# Reading an Antibody Interface: A Binder Fv Against a DUF4019 Domain

The target is a DUF4019 domain-containing protein from Alphaproteobacteria.

Target sequence: MHRIATIIAAVALLAGCSMKADMDAGSKAIAAFHRDVDAGQYQKVWAESATDMKGSTPADRLAALLDAVHRKLGRFRSGSQVGFNDNVSGAGHTLSVTYEARYEKGAATEQFVFRMDGNRALLAGYHINSDALILG

Starting design, an antibody Fv with VH and VL each numbered sequentially from its first residue: VH: QVQLQESGPGLVKPSQTLSLSCTVSGGFNPDDYYLLSWIRQYPGKGLEWIGYILSSGKTNYNPSLKSRITISQHTSENQFSLKLNSVTVADTAVYYCARATLNYSLGDLQVIWGQGTMVTVSS VL: QSVLTQPPSASGSPGQSVTISCTGTSSELGDDFFVSWYQHHPGKAPKLIISEDSRRASGVPDRFSGSKSGNTASLTVSGLQAEDEAEYYCSSRLKGNRLVFGGGTKLTVL

Predicted complex (target, then binder):
């Protein structure tokens, strides 16, 4: 009974620490993403991305989207995570984050998908919805 | 290629409600982020933005018309609509619908307008 | 209603350049606001030709150019052709994502 209870408590603590580490890595990656987009370093975003991203999205297509985000929305100001999914499976480890962002010229909802690689979160997917992107 | 077509009565009496529909060829994909607008053009004058509805159902109306406007989506019929209450002769115009989307592959804005429908308000 | 001011007409001969102005207040055309230009041939759907002050829409010839300085936006049509005869409207996206339009300019190709 003591050994079973000890094992259960240790597993719960490790799972909690692992999720917090993933969320911290994701938060740092999102902050770096916004800094790089503000600096116009779109090729850097692609170069540092996961193999998933590089295999599915040419560098010039990602750069065109990120340039449109920067041109139309201006500089990033603030934001917060409003949802997440931390998935560990046979296909690997991914962290999806829904992020509410405020930019100089409008608000946006951003979806990030990260491939987790140790303590790093590598961009595997990006999507953005904003009125300001479609109003002209 | 998406196409838009306005439909509705060409003549409406003062104090009545103007009701227009816009048919969107290809319909509405719930996974798409789009903006659907109504714009009007007065005889011999420029354009006036009436309002829009987003794919989410959120609306934004021109403040000068806000108390009289309703814009709605009818996704099962591939349409969205404009209702303008309590019309007067001043509401005589060509009414246009439009759809805006972002082409995520190119980062380019796509805006498609209908050809417009003339609405006359007269007794 | 027209919030932005455009000349009611403009004209040019084939091959010449014509510039159409669009003037507003700093809250309409200032540095924080984007200008778009629409081409409208009577009986047809209006067409977006310029967005973001100077960005040509897909498929628009490079003889169309846009600029903005201070509270004035400009559309320039160079190498003027007969099919350029149309009405041209500027628009701005204001605070609160409201759209306003100019009164329109009828461009005649002589």
């Amino acid at each position: 009974m003591h050994r079973i209870a000890t094992i259960i408590a240790a597993v719960a603590l490790l799972a909690g620490c692992s999720m917090k580490a993933d969320m911290d890595a994701g938060s740092k990656a999102i902050a770096a993403f916004h800094r790089d987009v503000d600096a116009g370093q779109y090729q850097k975003v692609w170069a540092e991305s996961a193999t998933d991203m590089k295999g599915s999205t040419p560098a010039d297509r990602l750069a065109a989207l990120l340039d449109a985000v920067h041109r139309k929305l201006g500089r990033f100001r603030s934001g917060s995570q409003v949802g997440f999914n931390d998935n560990v499976s046979g296909a690997g480890h991914t962290l999806s984050v829904t992020y509410e962002a405020r930019y100089e010229k409008g608000a946006a909802t951003e979806q990030f998908v990260f491939r987790m690689d140790g303590n790093r979160a590598l961009l595997a997917g990006y999507h953005i919805n904003s009125d300001a992107l479609i109003l002209g | 290629q998406v196409q838009l077509q306005e439909s509705g009565p060409g003549l409406v009496k003062p104090s009545q409600t103007l009701s227009l529909s816009c048919t969107v060829s290809g319909g509405f994909n719930p996974d798409d982020y789009y903006l659907l607008s109504w714009i009007r053009q007065y005889p011999g004058k420029g354009l006036e933005w009436i309002g829009y509805i987003l794919s989410s159902g959120k609306t934004n109306y021109n403040p000068s018309l806000k108390s009289r406007i309703t814009i709605s989506q009818h996704t099962s019929e591939n349409q969205f609509s404009l209702k303008l209450n309590s019309v007067t002769v001043a509401d005589t115009a060509v009414y246009y619908c439009a759809r805006a989307t972002l082409n995520y592959s190119l980062g380019d804005l796509q805006v498609i307008w209908g050809q417009g429908t003339m609405v006359t308000v007269s007794s | 209603q027209s919030v932005l001011t455009q000349p009611p007409s403009a004209s040019g001969s084939p091959g010449q350049s014509v510039t159409i102005s669009c003037t507003g207040t700093s809250s309409e055309l200032g540095d924080d606001f984007f200008v778009s230009w629409y081409q409208h041939h009577p009986g047809k759907a209006p067409k977006l030709i310029i967005s973001e002050d100077s960005r040509r829409a897909s498929g628009v010839p490079d003889r169309f150019s846009g600029s903005k300085s201070g509270n004035t936006a400009s559309l320039t049509v160079s190498g003027l052709q007969a099919e350029d005869e149309a009405e041209y409207y500027c628009s701005s996206r204001l605070k609160g994502n409201r759209l306003v339009f100019g009164g329109g300019t009828k461009l005649t190709v002589l």

Every structure and every effect on binding described here was computed, not measured in a laboratory.

## CDR-H1, CDR-L1 and CDR-L2

The first mutant carried three edits to the starting design: VH L35→I, VL F34→L and VL R55→L. Together they were predicted to be strongly harmful, so the start remained the running best. In the start, L35 in CDR-H1 packed on target I134 and L135, F34 in CDR-L1 lay on target K72, and R55 in CDR-L2 sat against target R71 despite the matching charge. The mutant's placement on the target was too uncertain to read new contacts. One possible reason is that isoleucine, branched close to the backbone, filled the space at I134 and L135 less well than leucine, but the edits were not separated.

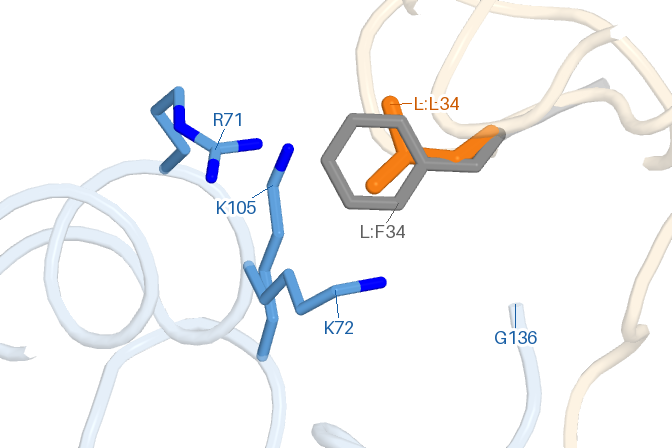
VL F34→L laid onto the earlier design's pose, with the old side chain in gray, the new one in orange and target residues R71, K72, K105 and G136 in blue. These views use one predicted model apiece and draw its polar contacts as dashes; a bond that most other predictions lack is treated as absent in the text.

## CDR-H3 and its neighbors

The next mutant placed tryptophan at three positions: VH L102→W, VH Y104→W and VL F34→W. The set was predicted to be harmful, and the running best did not change. Before the edits, L102 in CDR-H3 packed on target L133. Y104, in the same loop, packed on target L65, H127 and I128, and its side chain hydrogen-bonded to the backbone of I128 and to N129. With the tryptophans, no dependable pose emerged. Three bulky side chains may simply have been too much to fit at once, though which one mattered most is unknown.

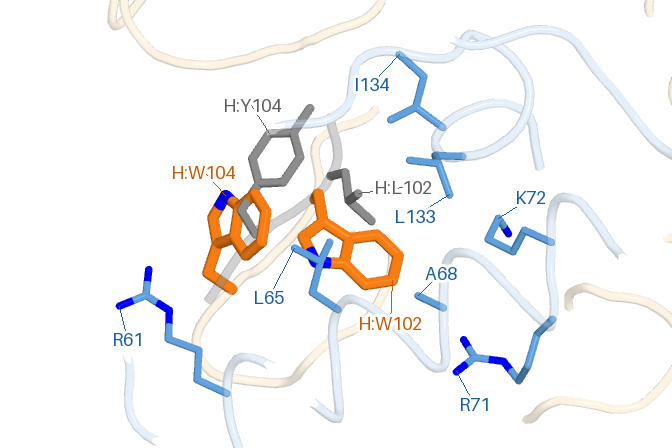
VH Y104→W and L102→W, shown with target residues R61, L65, A68, R71, K72, L133 and I134.

A single edit followed, VH Y104→H. It was predicted to be harmless, with no real gain either, and the running best was kept. Histidine still packed on target L65, but the contacts with H127 and I128 and both hydrogen bonds were gone. Histidine is also an aromatic ring that can form hydrogen bonds, which may be why the swap was tolerated.

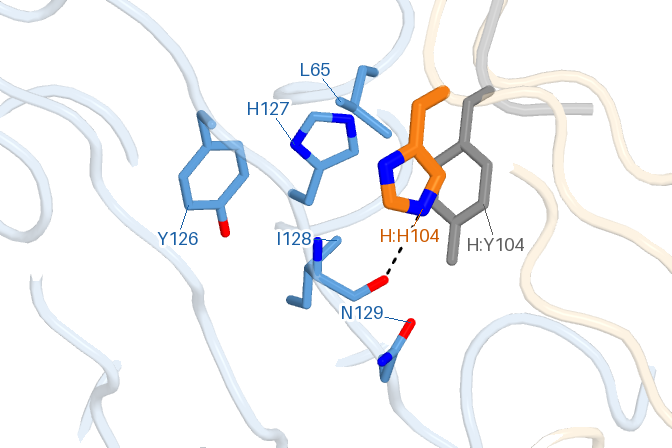
VH Y104→H, shown with target residues L65, Y126, H127, I128 and N129.

Another triple mutant combined VH Y52→R, VH Y104→E and VH L109→A. It was predicted to be severely harmful and was dropped. In the running best, Y52 in CDR-H2 packed on target L135, Y104 held its place by L65, H127 and I128, and L109 in CDR-H3 packed on I134. None of the replacements could be given a trustworthy position. The likely problem is that charge or a very small side chain replaced bulk that had been resting on largely greasy target residues, but the shares of blame cannot be divided.

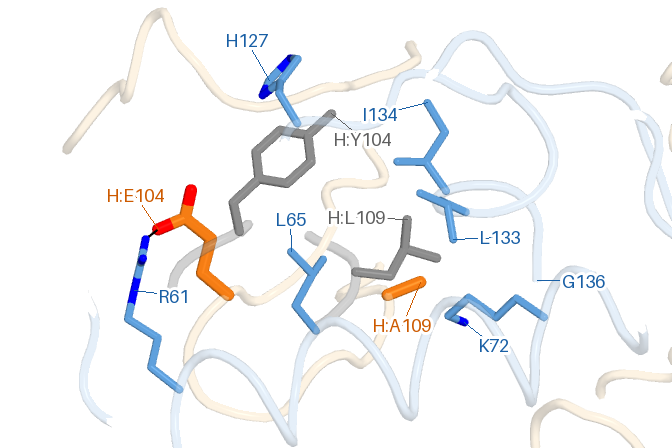
VH Y104→E and L109→A, shown with target residues R61, L65, K72, H127, L133, I134 and G136.

VH L102→I was then paired with VL R55→W. This pair, too, was predicted to be very harmful, leaving the running best in place. L102 had packed on target L133, while R55 had lain along target R71. Once more the model did not settle on a pose, so the contacts cannot say which edit did the damage. The change at 102 was one of shape more than greasiness, and the change at 55 exchanged a charged chain for a large aromatic one; either could have been at fault.

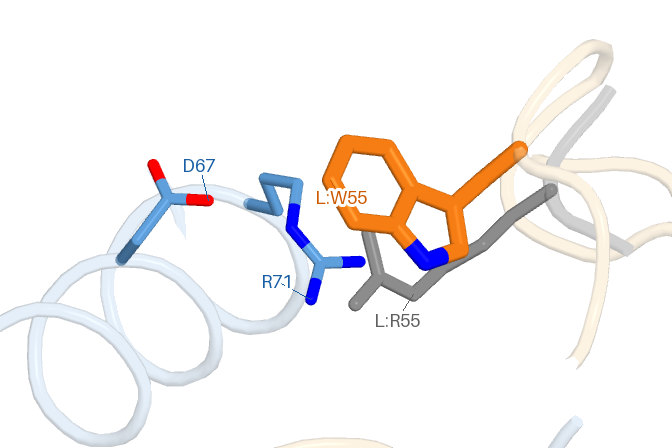
VL R55→W, shown with target residues D67 and R71.

Next came three edits within CDR-H3: VH A100→G, VH L102→K and VH Y104→S. As a set they were predicted to be harmless, close to neutral, and the running best stood. The whole binder shifted on the target. G100 only grazed I134, K102 made light contact with L133 and I134, and S104 just reached H127. VL E52 lost its salt bridge with target R71, and VH Y33 lost its hydrogen bond to target D131. In exchange, VH Y52 hydrogen-bonded to D131 and packed on it, as L35 also did. Those new contacts at D131 may have made up for the weaker CDR-H3.

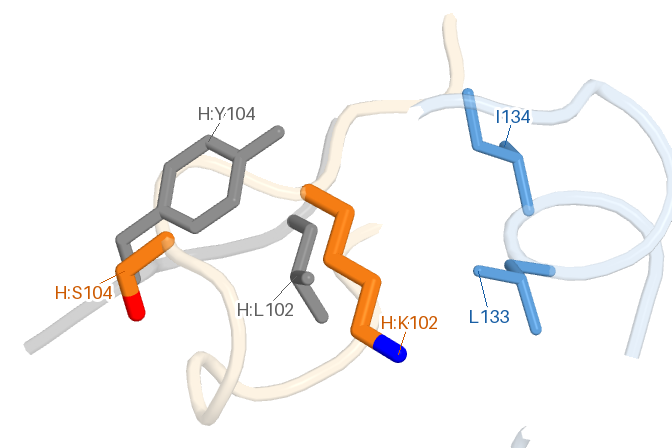
VH Y104→S and L102→K, with the old binder laid onto the new pose and target residues L133 and I134 shown.

## CDR-L1 near K72

VL F34→L was now tried alone. It was predicted to be harmless, about level with the running best, which was retained. F34 had packed on target K72; L34 packed on G136 instead. Elsewhere, VH Y52 gained a hydrogen bond to D131, the side chain of VL R93 gained one to the backbone of K105, and VL L99 packed on L135. This position probably does not depend on an aromatic ring. The result also suggests that F34→L was not, by itself, what sank the first mutant.

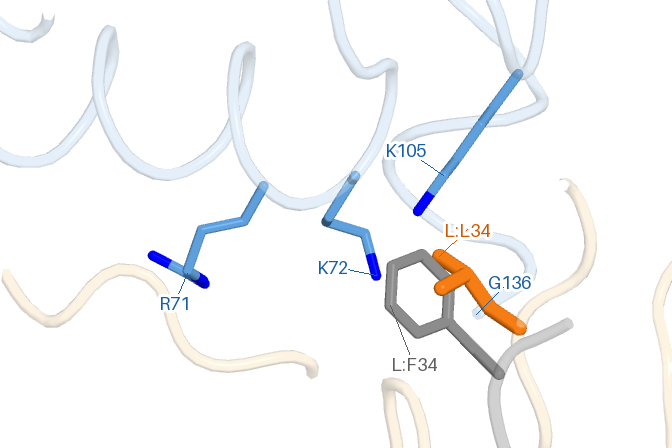
VL F34→L, shown with target residues R71, K72, K105 and G136.

## CDR-H3 beside the target's helices

The single edit VH L106→R was predicted to be helpful, and the mutant became the running best. Yet position 106, in CDR-H3, made only slight contact with target A64 both before and after. The one listed gain was elsewhere, where VL F34 now also packed on G136. These contacts do not explain the improvement. It is nevertheless credited to this edit, since nothing else in the sequence changed.

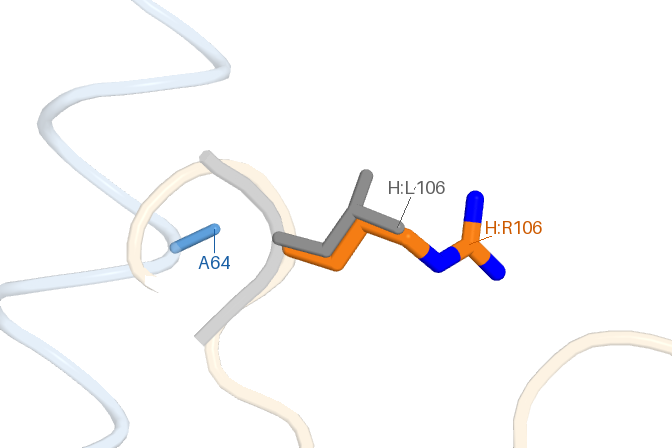
VH L106→R, shown with target residue A64.

Building on R106, a further mutant combined VH L102→F, VH Y104→H and VL F34→R. It was predicted to be highly helpful and took over as the running best. L102 had only brushed target L65, L133 and I134, whereas F102 packed firmly on L65, A68, K72 and L133. H104 packed on L65 and H127, and its side chain hydrogen-bonded to the backbone of I128. R34 gave up the contacts with K72 and G136 and ended near K105, which carries the same charge. VH Y33 no longer packed on I134, nor VL E52 on K72. The larger aromatic side chain at 102 plausibly helped by covering more of the greasy surface, but no mutant tested it alone.

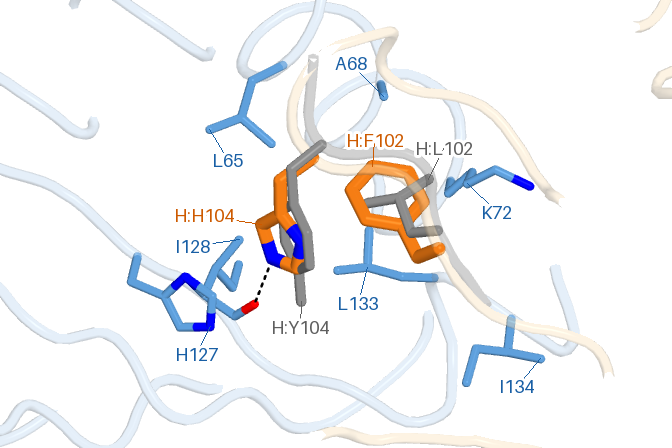
VH L102→F and Y104→H, shown with target residues L65, A68, K72, H127, I128, L133 and I134.

## CDR-L2 facing R71 and K72

VH A100→P was joined with VL E52→S. The pair was predicted to be severely harmful, and the running best was unchanged. P100 actually packed better on target I134 than alanine had, and VH Y33 regained its packing there and its hydrogen bond to D131. H104 also hydrogen-bonded to H127. On the other side, E52 had formed salt bridges with target R71 and K72, while S52 kept only a backbone hydrogen bond to R71. VH F102 lost its packing on K72, and the backbone of VH G107 lost its hydrogen bond to R71. Removing a negative charge that faced two positive ones is a likely cause, although the proline was never tested separately.

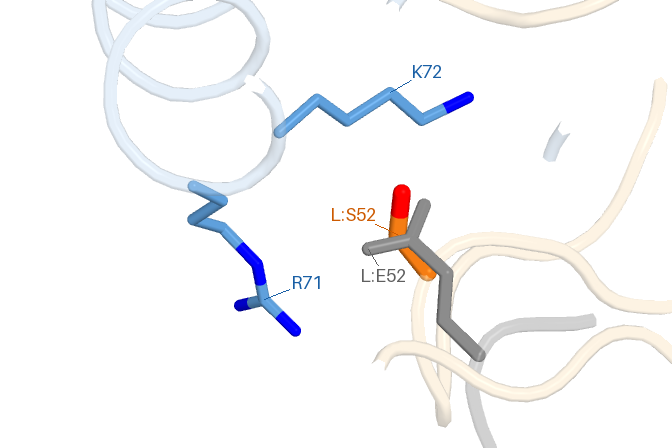
VL E52→S, shown with target residues R71 and K72.

VH R106→V and VL R55→E came next. Together they were predicted to be harmful and were not kept. V106 touched target A64 as lightly as R106 had. R55 had sat near the like-charged R71, but E55 found no lasting partner on the target. There were gains: the backbones of VH D31 and S105 hydrogen-bonded to N129 and R61, and H104 packed on I128. The backbone bond from VH G107 to R71 disappeared, as did the close approach of VL R34 to K105. Loss of R106 may have contributed, since adding it alone had been favorable, but the contacts give no clear account.

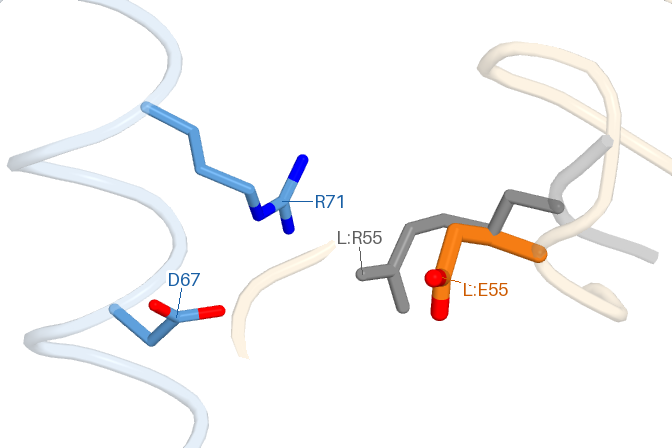
VL R55→E, shown with target residues D67 and R71.

## CDR-H1, CDR-H2 and CDR-L3

VH D31→E, in CDR-H1, was predicted to be harmless, with no meaningful change, and the running best held. Both side chains made only passing contact with target N129. Glutamate keeps aspartate's negative charge and is just slightly longer, so a neutral result was probably to be expected.

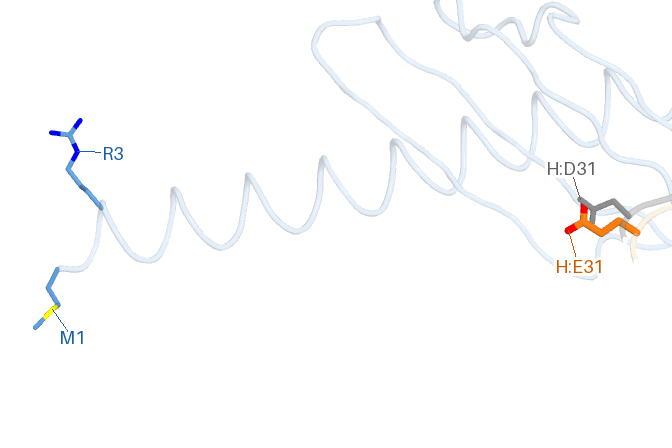
VH D31→E, shown with target residues M1 and R3.

The following mutant paired VH Y33→F in CDR-H1 with VH Y52→E in CDR-H2. It was predicted to be harmful, so neither edit was carried forward. F33 packed on target N129 and S130 just as Y33 had. Y52 had packed on L135, but E52 hardly reached it, and VL N97 lost its own packing on that leucine. A charged side chain was probably a poor substitute for an aromatic one beside leucine, although Y33→F may have had a part.

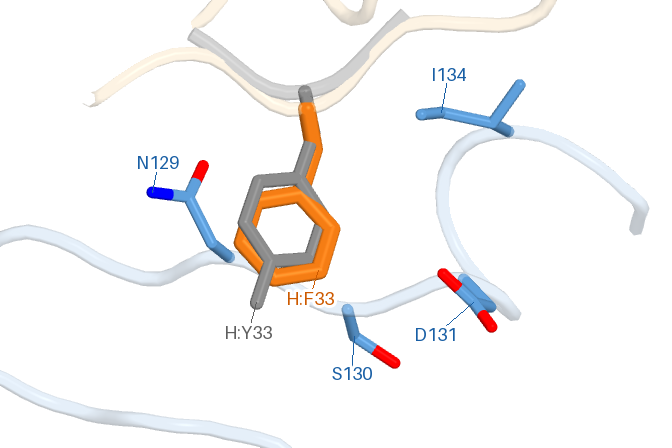
VH Y33→F, shown with target residues N129, S130, D131 and I134.

In CDR-L3, VL N97→Q was predicted to be harmless, neither better nor worse in any clear way, and the running best remained. N97 and Q97 both packed on target L135. The two side chains share the same polar amide group and differ only modestly in length, which likely explains the similarity.

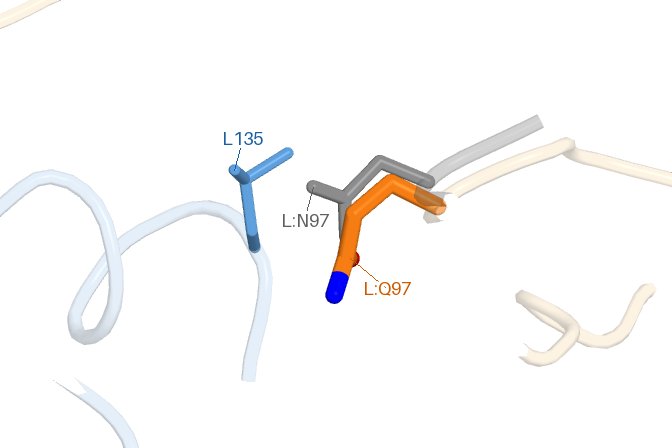
VL N97→Q, shown with target residue L135.

## CDR-H3 near R61 and H127

VH H104→Y, which restored the starting residue, was combined with VH S105→D. The pair was predicted to be helpful and became the new running best. Y104 kept the packing on target L65 and H127 and the side-chain hydrogen bond to the backbone of I128, and it added packing on I128 and L133. D105 still packed on R61, as S105 had, and now formed a salt bridge with it. The new pairing of opposite charges is a plausible source of the gain, but the tyrosine changed at the same time.

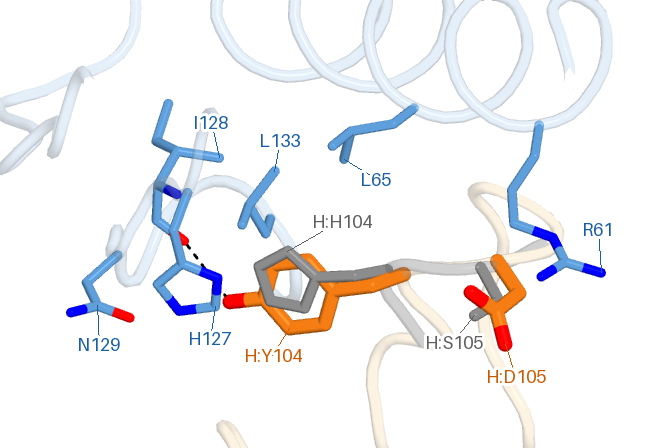
VH H104→Y and S105→D, shown with target residues R61, L65, H127, I128, N129 and L133.

That mutant was the overall best, predicted to be far better than the start. It differed from the start by VH L102→F, S105→D and L106→R, and VL F34→R.

Final design, VH and VL: VH: QVQLQESGPGLVKPSQTLSLSCTVSGGFNPDDYYLLSWIRQYPGKGLEWIGYILSSGKTNYNPSLKSRITISQHTSENQFSLKLNSVTVADTAVYYCARATFNYDRGDLQVIWGQGTMVTVSS VL: QSVLTQPPSASGSPGQSVTISCTGTSSELGDDFRVSWYQHHPGKAPKLIISEDSRRASGVPDRFSGSKSGNTASLTVSGLQAEDEAEYYCSSRLKGNRLVFGGGTKLTVL

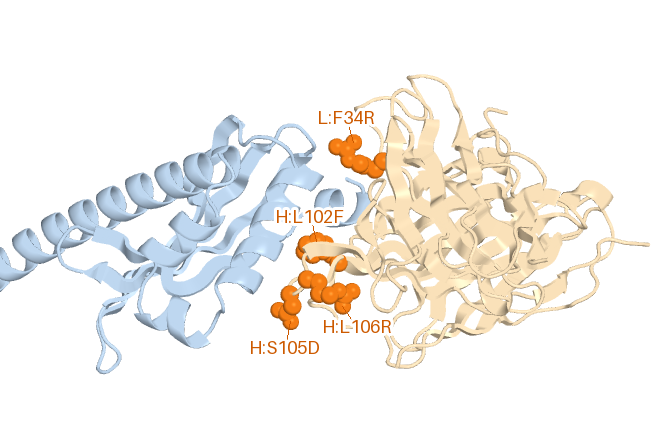
The whole final complex, with the target in pale blue, the binder in pale orange and the side chains that differ from the start as orange spheres.

## What this target wants from a binder

The predictions favor a greasy, aromatic CDR-H3 against target L65, A68 and L133. Phenylalanine at VH 102 is the leading choice, though it was tested only in company. Tyrosine suits VH 104; histidine was tolerated there, while tryptophan and glutamate appeared only in losing groups. Aspartate at VH 105 can pair with R61, and arginine at VH 106 helped alone for reasons the contacts do not show.

Around I134 and L135, the predictions favor keeping leucine at VH 35 and 109 and tyrosine at VH 52. Both charged replacements at 52 came in losing groups. VH Y33 is also best kept, on weaker evidence.

In VL, a negative charge at 52 suits R71 and K72. R55 is worth leaving alone: leucine, tryptophan and glutamate there all came in losing groups, although none was tested singly. VL 34 is more forgiving, since leucine was neutral, and its arginine arrived within a winning group despite lying near K105. VH 31 and VL 97 accepted close relatives.

The main things to avoid are losing the negative charge opposite R71 and K72, putting charge where an aromatic side chain meets L135, and crowding in several tryptophans at once.